The target is adenosylmethionine decarboxylase from Gammaproteobacteria.

Target sequence: MDDFGYHTIWDITGADARLLKDAPALHDFFLSTLQRSRFTVLDHLTHKFNAGGEGVTGLYLLSESHLSYHTYPESHYISIDIYTCGSNNLSINEGIRGFFGGDVKVKSRTLLRGSNVVVTTEVENETCQ

Starting nanobody, numbered sequentially along the chain: QVQLVESGGGLVQSGDSLRLSCTASGRPISSFILGWYRQAPGKRRELVADIIGVSFTNYADSVKGRFTISRDNTKDTVYLQMNSLKPEDTAVYYCNAGRLSTGEDYWGKGTQVTVSS

Here is the predicted structure of the unmutated complex.
């Protein structure tokens, strides 16, 4: 098995600010999504910030690597990233639309990771801010 | 405190449909995982369907395509539409509201569904 991995990132806009502030609901969604998938959750950490827009950050340590998210209720925005080692067999697009509603705008892209991965100029033109 | 009250159970024939309702009181249930479980005589309680957020649903294999869970947060109500009922669906159906982060777990008293051949 190579050190090959898939790093998928999601940028979701138009999300309800109340959901983006709701640390328990966010935890339930992500943990349930991971538990229903083939991933093993080893540990997790969630923090709700009192400053700014009351954003939430969550991290999930997986035997297959990790998932993290950051919410920005003031912008109706959440960033989600999942890094998996080996084959890419996780998609949460259906779950994201189910949790946040079908009218949210979802942008996603997958980056290949590994010591032998060749990065082309077209790949580097995608936003990685 | 959350109290859950199921309704809509009854005796029906194979092939019929039923719609179960579960209404919550005490606290708004919009942030809870809502679900339906069932328990037939001599068997363990099993998940039938659950819903997280707006429409993130999950179903037991035995009911996929026949049952549909939905929620109405404005009425604090979760529904289970049961189509093409089979005698194997006979059970007491329980409404559940839970939250993984806190371990909160609320159950209704159940409603009997009996499907005759």
């Amino acid at each position: 098995m190579d050190d090959f991995g898939y790093h998928t990132i999601w940028d979701i806009t138009g999300a309800d600010a109340r959901l983006l502030k709701d640390a328990p609901a966010l935890h339930d969604f992500f943990l349930s999504t991971l538990q229903r998938s083939r991933f093993t959750v080893l540990d997790h950490l969630t923090h709700k910030f009192n400053a700014g827009g009351e954003g939430v950050t969550g991290l999930y340590l997986l035997s297959e690597s990790h998932l993290s998210y950051h919410t920005y209720p003031e912008s109706h925005y959440i960033s989600i990233d999942i890094y998996t080692c080996g084959s890419n067999n996780l998609s949460i697009n259906e779950g994201i639309r189910g949790f946040f509603g079908g009218d949210v705008k979802v942008k996603s892209r997958t980056l290949l990771r590994g010591s032998n991965v060749v990065v082309t100029t077209e790949v580097e033109n995608e936003t990685c801010q | 405190q959350v109290q859950l009250v199921e309704s809509g159970g009854g005796l029906v024939q194979s092939g019929d449909s039923l719609r179960l309702s579960c209404t919550a009181s005490g606290r708004p249930i919009s942030s809870f995982i809502l679900g339906w479980y069932r328990q037939a005589p001599g068997k363990r309680r099993e998940l039938v369907a659950d819903i997280i957020g707006v429409s993130f649903t999950n179903y037991a294999d035995s009911v996929k395509g026949r049952f549909t869970i939905s929620r109405d947060n404005t009425k604090d109500t979760v529904y289970l539409q049961m189509n093409s009922l089979k005698p194997e669906d006979t059970a007491v159906y329980y409404c559940n509201a839970g939250r993984l982060s806190t371990g909160e777990d609320y159950w209704g008293k159940g409603t009997q569904v009996t499907v005759s051949s």

Every structure and binding outcome here comes from computation, and none from measurement.

The first variant pairs I52L with S55A in the binder's CDR2. Ile52 rests on the target's Phe29 and Phe99, and Ser55 forms a backbone hydrogen bond with target Gly98. Predicted binding is greatly enhanced, and this variant becomes the template, the design on which further edits are made. Leu52 keeps both aromatic contacts and adds target Asp28, while Ala55 keeps the backbone bond, which needs no hydroxyl. Binder Phe56 gains target Arg36, and binder Val54 loses its bond to target Gly98. Leucine may fit the aromatic patch better, but the two edits share the credit.

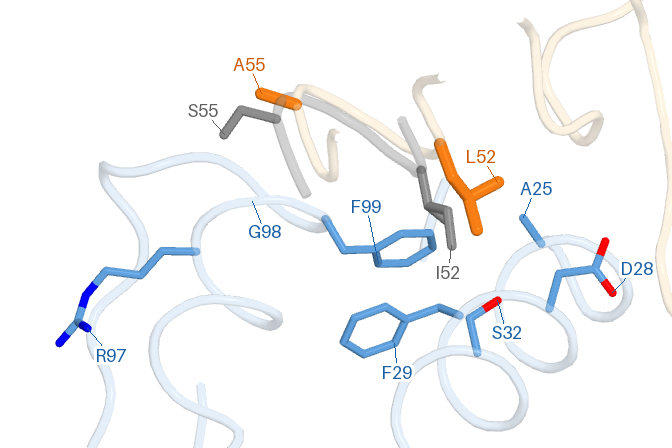
I52L and S55A near target Phe29, Gly98 and Phe99, with old side chains gray, new ones orange and target residues blue. Only one of the repeated predictions is pictured each time, with dashes for its possible hydrogen bonds; the text goes by what most predictions agree on, which may be fewer bonds.

L52I reverses one of those edits, while N58A shortens Asn58, which lies against target Arg36. Compared with the template, this binder shows a large loss of predicted affinity, and no reliable bound structure emerges. Poorer packing at 52 and the removal of a partner for Arg36 could both contribute.

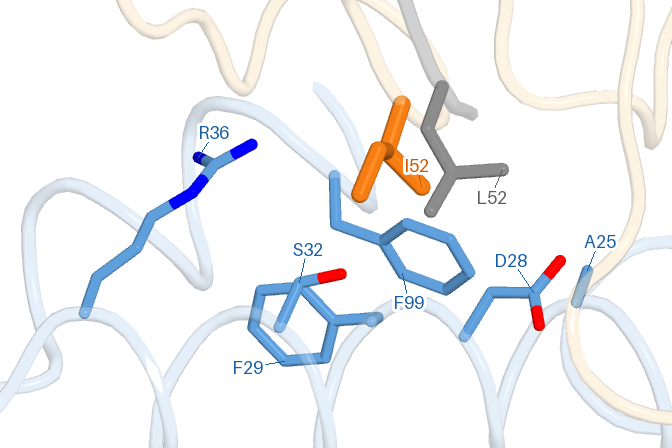
L52I near target Asp28, Phe29 and Phe99.

L100T alters CDR3, where Leu100 touches target Asp28 and Leu31 and bonds to Asp28 through its backbone. The predicted outlook is positive, and the edit joins the template. Thr100 gives up the nonpolar packing but keeps the backbone bond and adds a side-chain hydrogen bond to Asp28. Binder Leu52 now reaches target Ala25, although binder Ser101 loosens from target His27 and Asp28. A hydroxyl probably suits the carboxylate better than a hydrocarbon does.

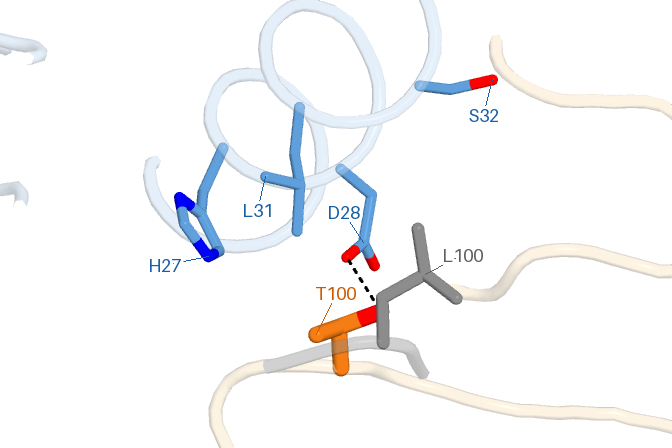
L100T near target Asp28 and Leu31.

D105N removes a charge from a CDR3 residue with no lasting target contact. Given this edit, binding is expected to be essentially unaltered, so the template stands. Asn105 also stays clear of the target, which likely explains the indifference.

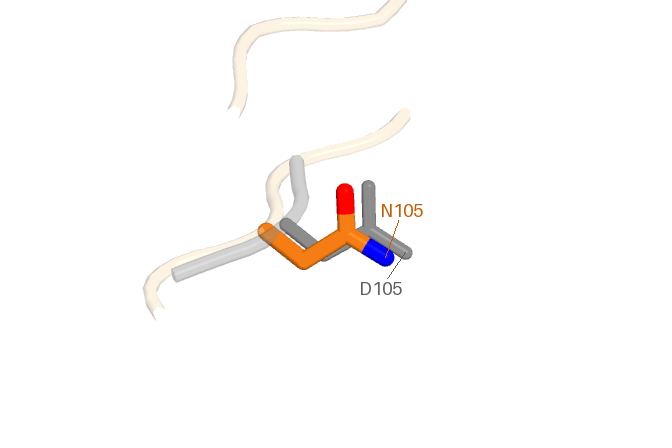
D105N, with no target residue near enough to be drawn.

In CDR1, S31D replaces a serine that hydrogen-bonds to target Asp22. With this edit, the complex is predicted to form far less readily. Asp31 sits against Asp22, and binder Leu52 loses target Ala25. Trading a hydrogen bond for repulsion between two negative charges is the likely cause.

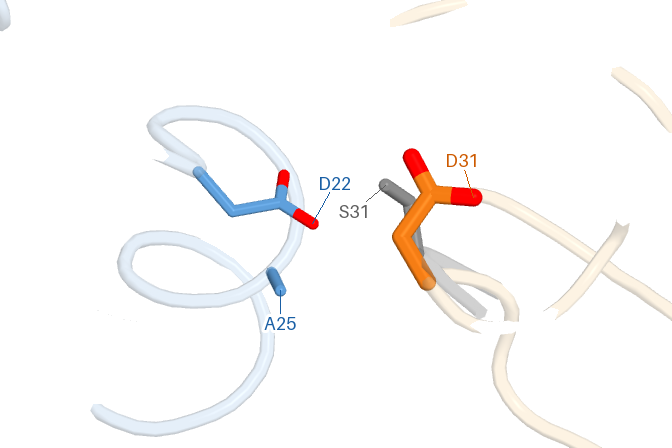
S31D near target Asp22 and Ala25.

S101T adds a methyl group to a serine that only grazes target Pro24, His27 and Asp28. The binder ends up binding about as well as before in the prediction, and Ser101 stays. Thr101 settles against Pro24 and His27, but this extra packing seems to be worth little.

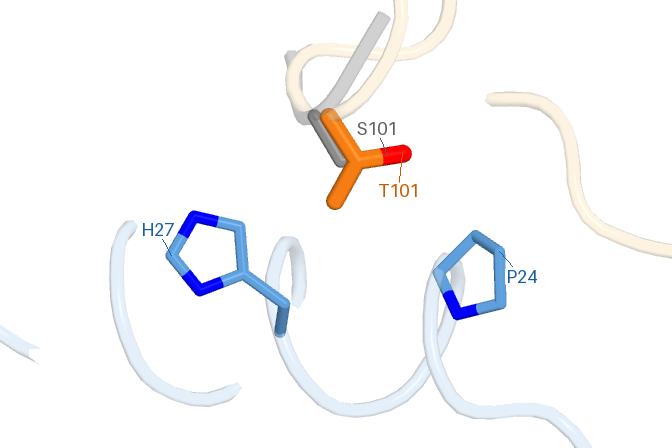
S101T near target Pro24 and His27.

Next comes S30A, at a CDR1 serine in marginal contact with target Asp22. Modelled binding is essentially unaffected, and the edit is not kept. Ala30 has no persistent contact, suggesting that the hydroxyl contributes little.

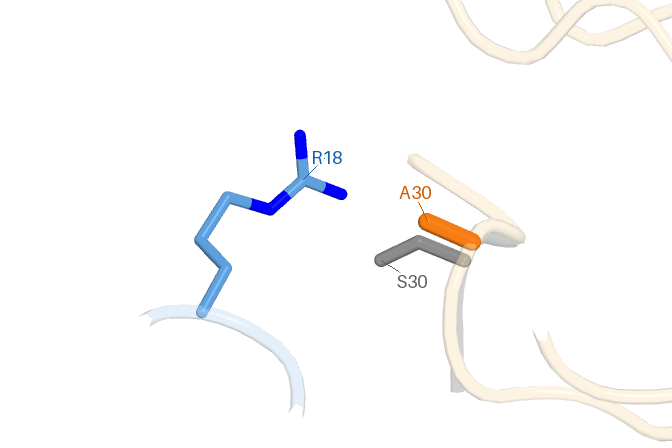
S30A near target Arg18.

I29V, I33T, N58Q and D105N arrive together. In the binder, Ile33 lies against target Asp28 and Asn58 against target Arg36, while Ile29 and Asp105 make no stable contact. Relative to the template, the variant shows a gain in predicted affinity, and all four edits are carried forward. Gln58 still meets Arg36, Thr33 only brushes Asp28, and Val29 and Asn105 remain off the interface. Less hydrocarbon beside Asp28 or a longer amide beside Arg36 might help, but the contacts single out no edit. D105N was neutral alone.

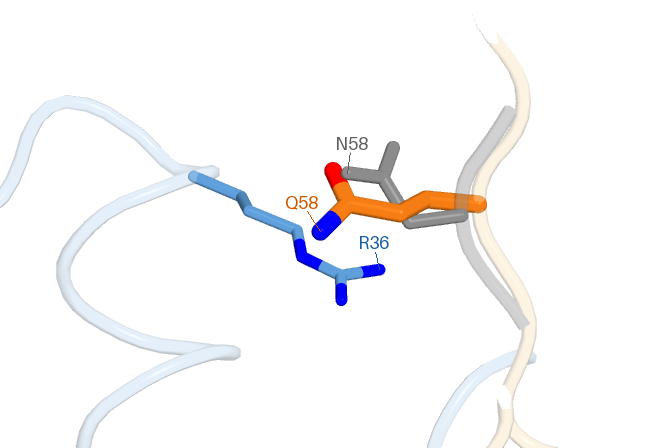
N58Q beside target Arg36.

Another variant combines S31G, V54T, R99K and T100S. Binder Ser31 now skims target Asp22 and Ala25, and Val54 bonds to the backbone of target Phe99 while nestling against Phe99, Phe100 and Gly101. In CDR3, Arg99 touches target Pro24 and Thr100 bonds to target Asp28. The predicted outlook is strongly negative, so the set is dropped. Yet Lys99 adds a salt bridge to Asp22, Ser100 keeps both bonds, Gly31 keeps its faint contacts, and binder Ser101 regains Pro24 and Asp28. Thr54 adds a hydrogen bond to the Phe99 backbone but stops packing on both phenylalanines. That lost nonpolar contact is a plausible cost, though it is not tested alone.

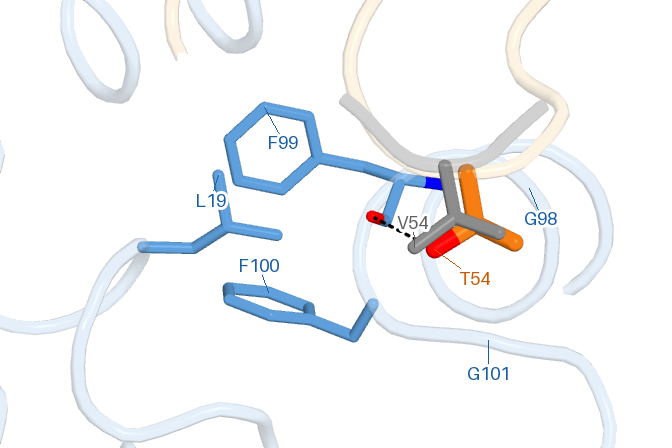
V54T near target Phe99, Phe100 and Gly101.

F56L changes a CDR2 residue whose ring spans two target helices, touching Phe29, Ser32, Arg36, Gly95, Gly98 and Phe99, with a backbone bond to Gly98. Given this edit, binding is expected to be sharply diminished. Leu56 retains the backbone bond but loses Ser32, Arg36 and Gly95, and binder Thr57 loses its backbone hydrogen bond to Arg36. The target's glycines leave room for a broad, flat ring, which leucine probably cannot fill.

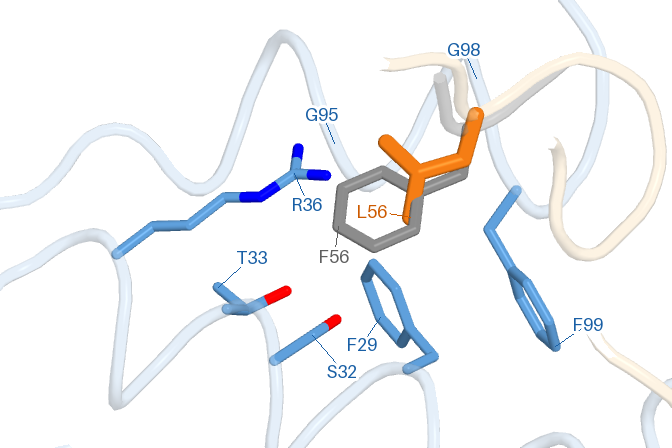
F56L among target Phe29, Ser32, Arg36, Gly95, Gly98 and Phe99.

S31F, A55D, Q58D and T100L act across the interface. Binder Ser31 lies lightly on target Asp22 and Ala25, while Ala55, Gln58 and Thr100 engage target Gly98, Arg36 and Asp28, respectively. With these edits, the complex is predicted to form much less readily. Phe31 reaches target Arg18 and Leu19, Asp55 keeps its backbone bond, and salt bridges join Asp58 to Arg36 and binder Arg99 to Asp22. However, Leu100 forfeits the side-chain bond to Asp28, and binder Leu52, Phe56 and Thr57 lose target Phe29, Ser32 and Arg36, respectively. The new charge pairs apparently cannot offset a loosened core, though no single edit can be blamed.

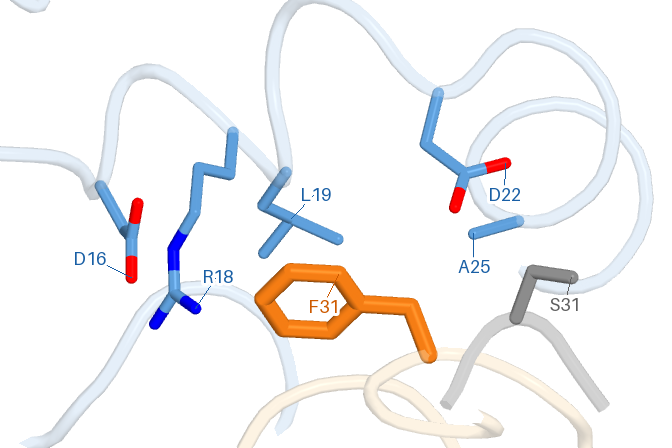
S31F near target Arg18, Leu19, Asp22 and Ala25.

F56I puts a β-branched side chain in place of the ring between the target's helices. The binder ends up binding far worse in the prediction, with no dependable placement on the target. Together with the leucine result, this suggests that the site needs the size and shape of the ring as well as hydrophobicity.

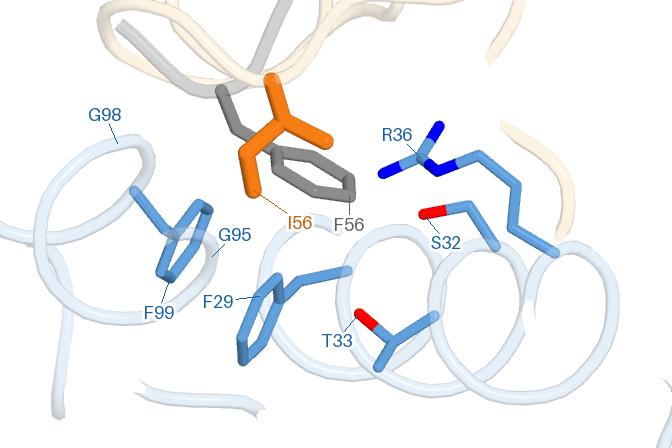
F56I among target Phe29, Ser32, Arg36 and Phe99.

Consider G98Y, at the binder's own Gly98 in CDR3, which scarcely meets target Asp28. Predicted binding is about the same, and the glycine is retained. Tyr98 is just as marginal, so its ring presumably points away from the interface. Binder Thr57 loses its bond to target Arg36 here too, suggesting that this bond is dispensable.

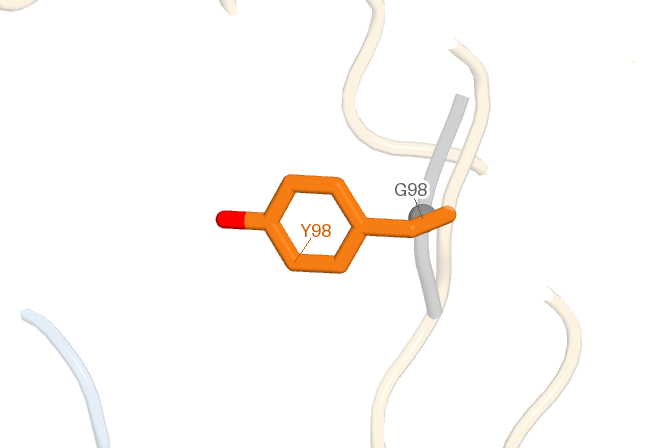
Binder G98Y, with no target residue within drawing range.

G53L, V54A, T57R and S101G form the next variant. Binder Gly53 grazes target Leu19 and Phe99, Val54 lies along target Phe99 to Gly101, Thr57 bonds to target Arg36, and Ser101 touches target His27. Against the template, predicted affinity falls steeply, and the binding arrangement is too uncertain to read. Crowding at 53, lost packing at 54 and a positive charge near Arg36 are all possible causes.

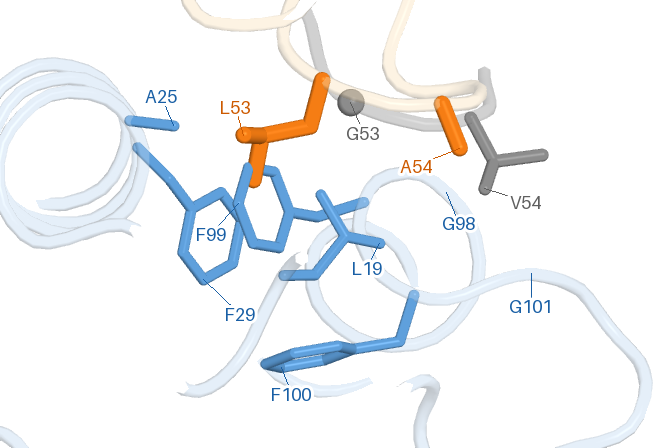
V54A and G53L overlaid on the template's pose, near target Leu19, Phe99 and Phe100.

S101R places a long, positive side chain where serine touches target His27. The predicted outlook is strongly negative. Arg101 still lies against His27, so the contacts do not explain the loss. Since threonine is tolerated, size or charge may be at fault.

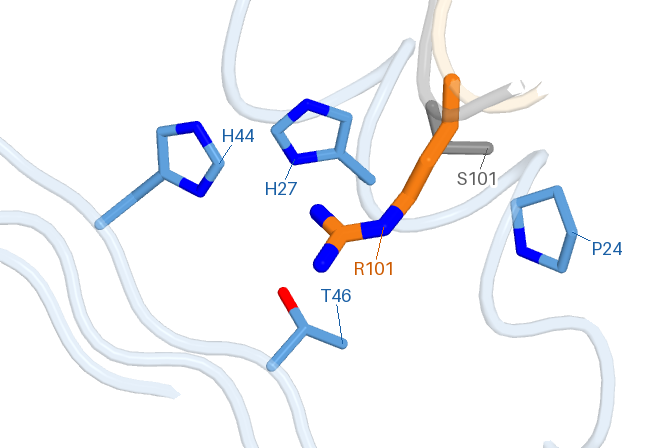
S101R near target Pro24, His27 and His44.

V54P alters the valine that packs along target Phe99 to Gly101 and bonds to the Phe99 backbone. Given this edit, much weaker binding is expected. Pro54 touches target Leu19 and Phe99 but loses Phe100, Gly101 and the hydrogen bond. Proline has no amide hydrogen and constrains the loop, which likely spoils both the backbone pairing and the packing.

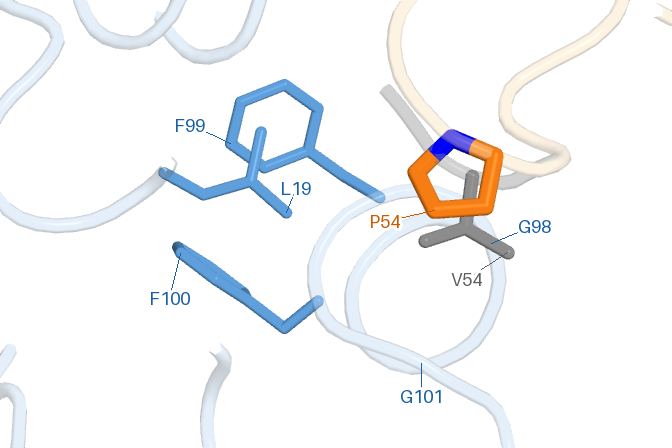
V54P near target Leu19, Phe99, Phe100 and Gly101.

S31L, L52D, A55P and S101N are made together. Binder Ser31 is near target Asp22 and Ala25, Leu52 covers target Ala25, Asp28, Phe29 and Phe99, Ala55 bonds to target Gly98, and Ser101 meets target His27. The complex is predicted to form far less readily, and no trustworthy structure is obtained. Asp52 would put a negative charge among aromatic rings and beside Asp28, and Pro55 could disrupt the backbone pairing, but their effects cannot be separated from the rest.

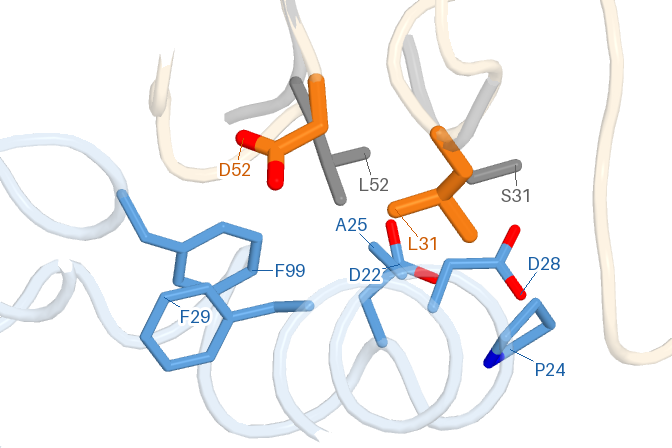
L52D and S31L overlaid on the template's pose, near target Asp22, Asp28, Phe29 and Phe99.

The best design overall is the eighth variant, carrying I29V, I33T, I52L, S55A, N58Q, L100T and D105N. Its interface is modelled with confidence, and it is predicted to bind far better than the starting nanobody.

Final sequence: QVQLVESGGGLVQSGDSLRLSCTASGRPVSSFTLGWYRQAPGKRRELVADILGVAFTQYADSVKGRFTISRDNTKDTVYLQMNSLKPEDTAVYYCNAGRTSTGENYWGKGTQVTVSS

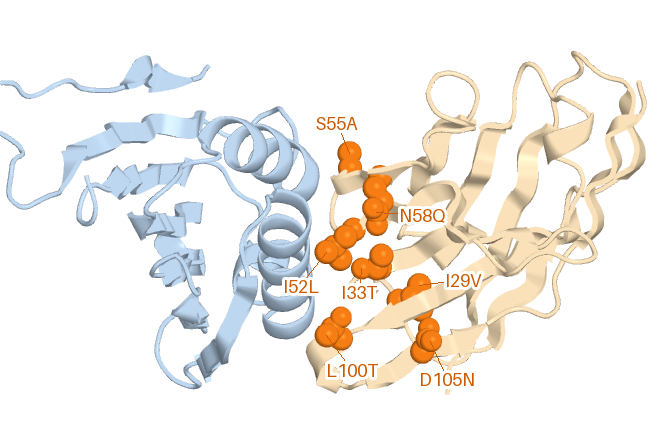
The final complex, with the target pale blue, the binder pale orange and side chains that differ from the start as orange spheres.

The predictions favor a binder whose CDR2 covers the target's Phe29 and Phe99 with well-fitted nonpolar side chains: phenylalanine at binder position 56, leucine at 52 and valine at 54. The backbone at 54 to 56 should stay free to pair with target Gly98 and Phe99, and alanine suffices at 55. Around this core, they favor threonine at 100 to bond with target Asp28, a neutral amide such as glutamine at 58 beside target Arg36, and small polar residues at 31 and 101.

They disfavor leucine or isoleucine at binder position 56, proline at 54, a negative charge at 31 facing target Asp22, and arginine at 101. The single edits tried at binder positions 30, 98 and 105 make little difference, and added salt bridges do not rescue variants that lose packing in the CDR2 core.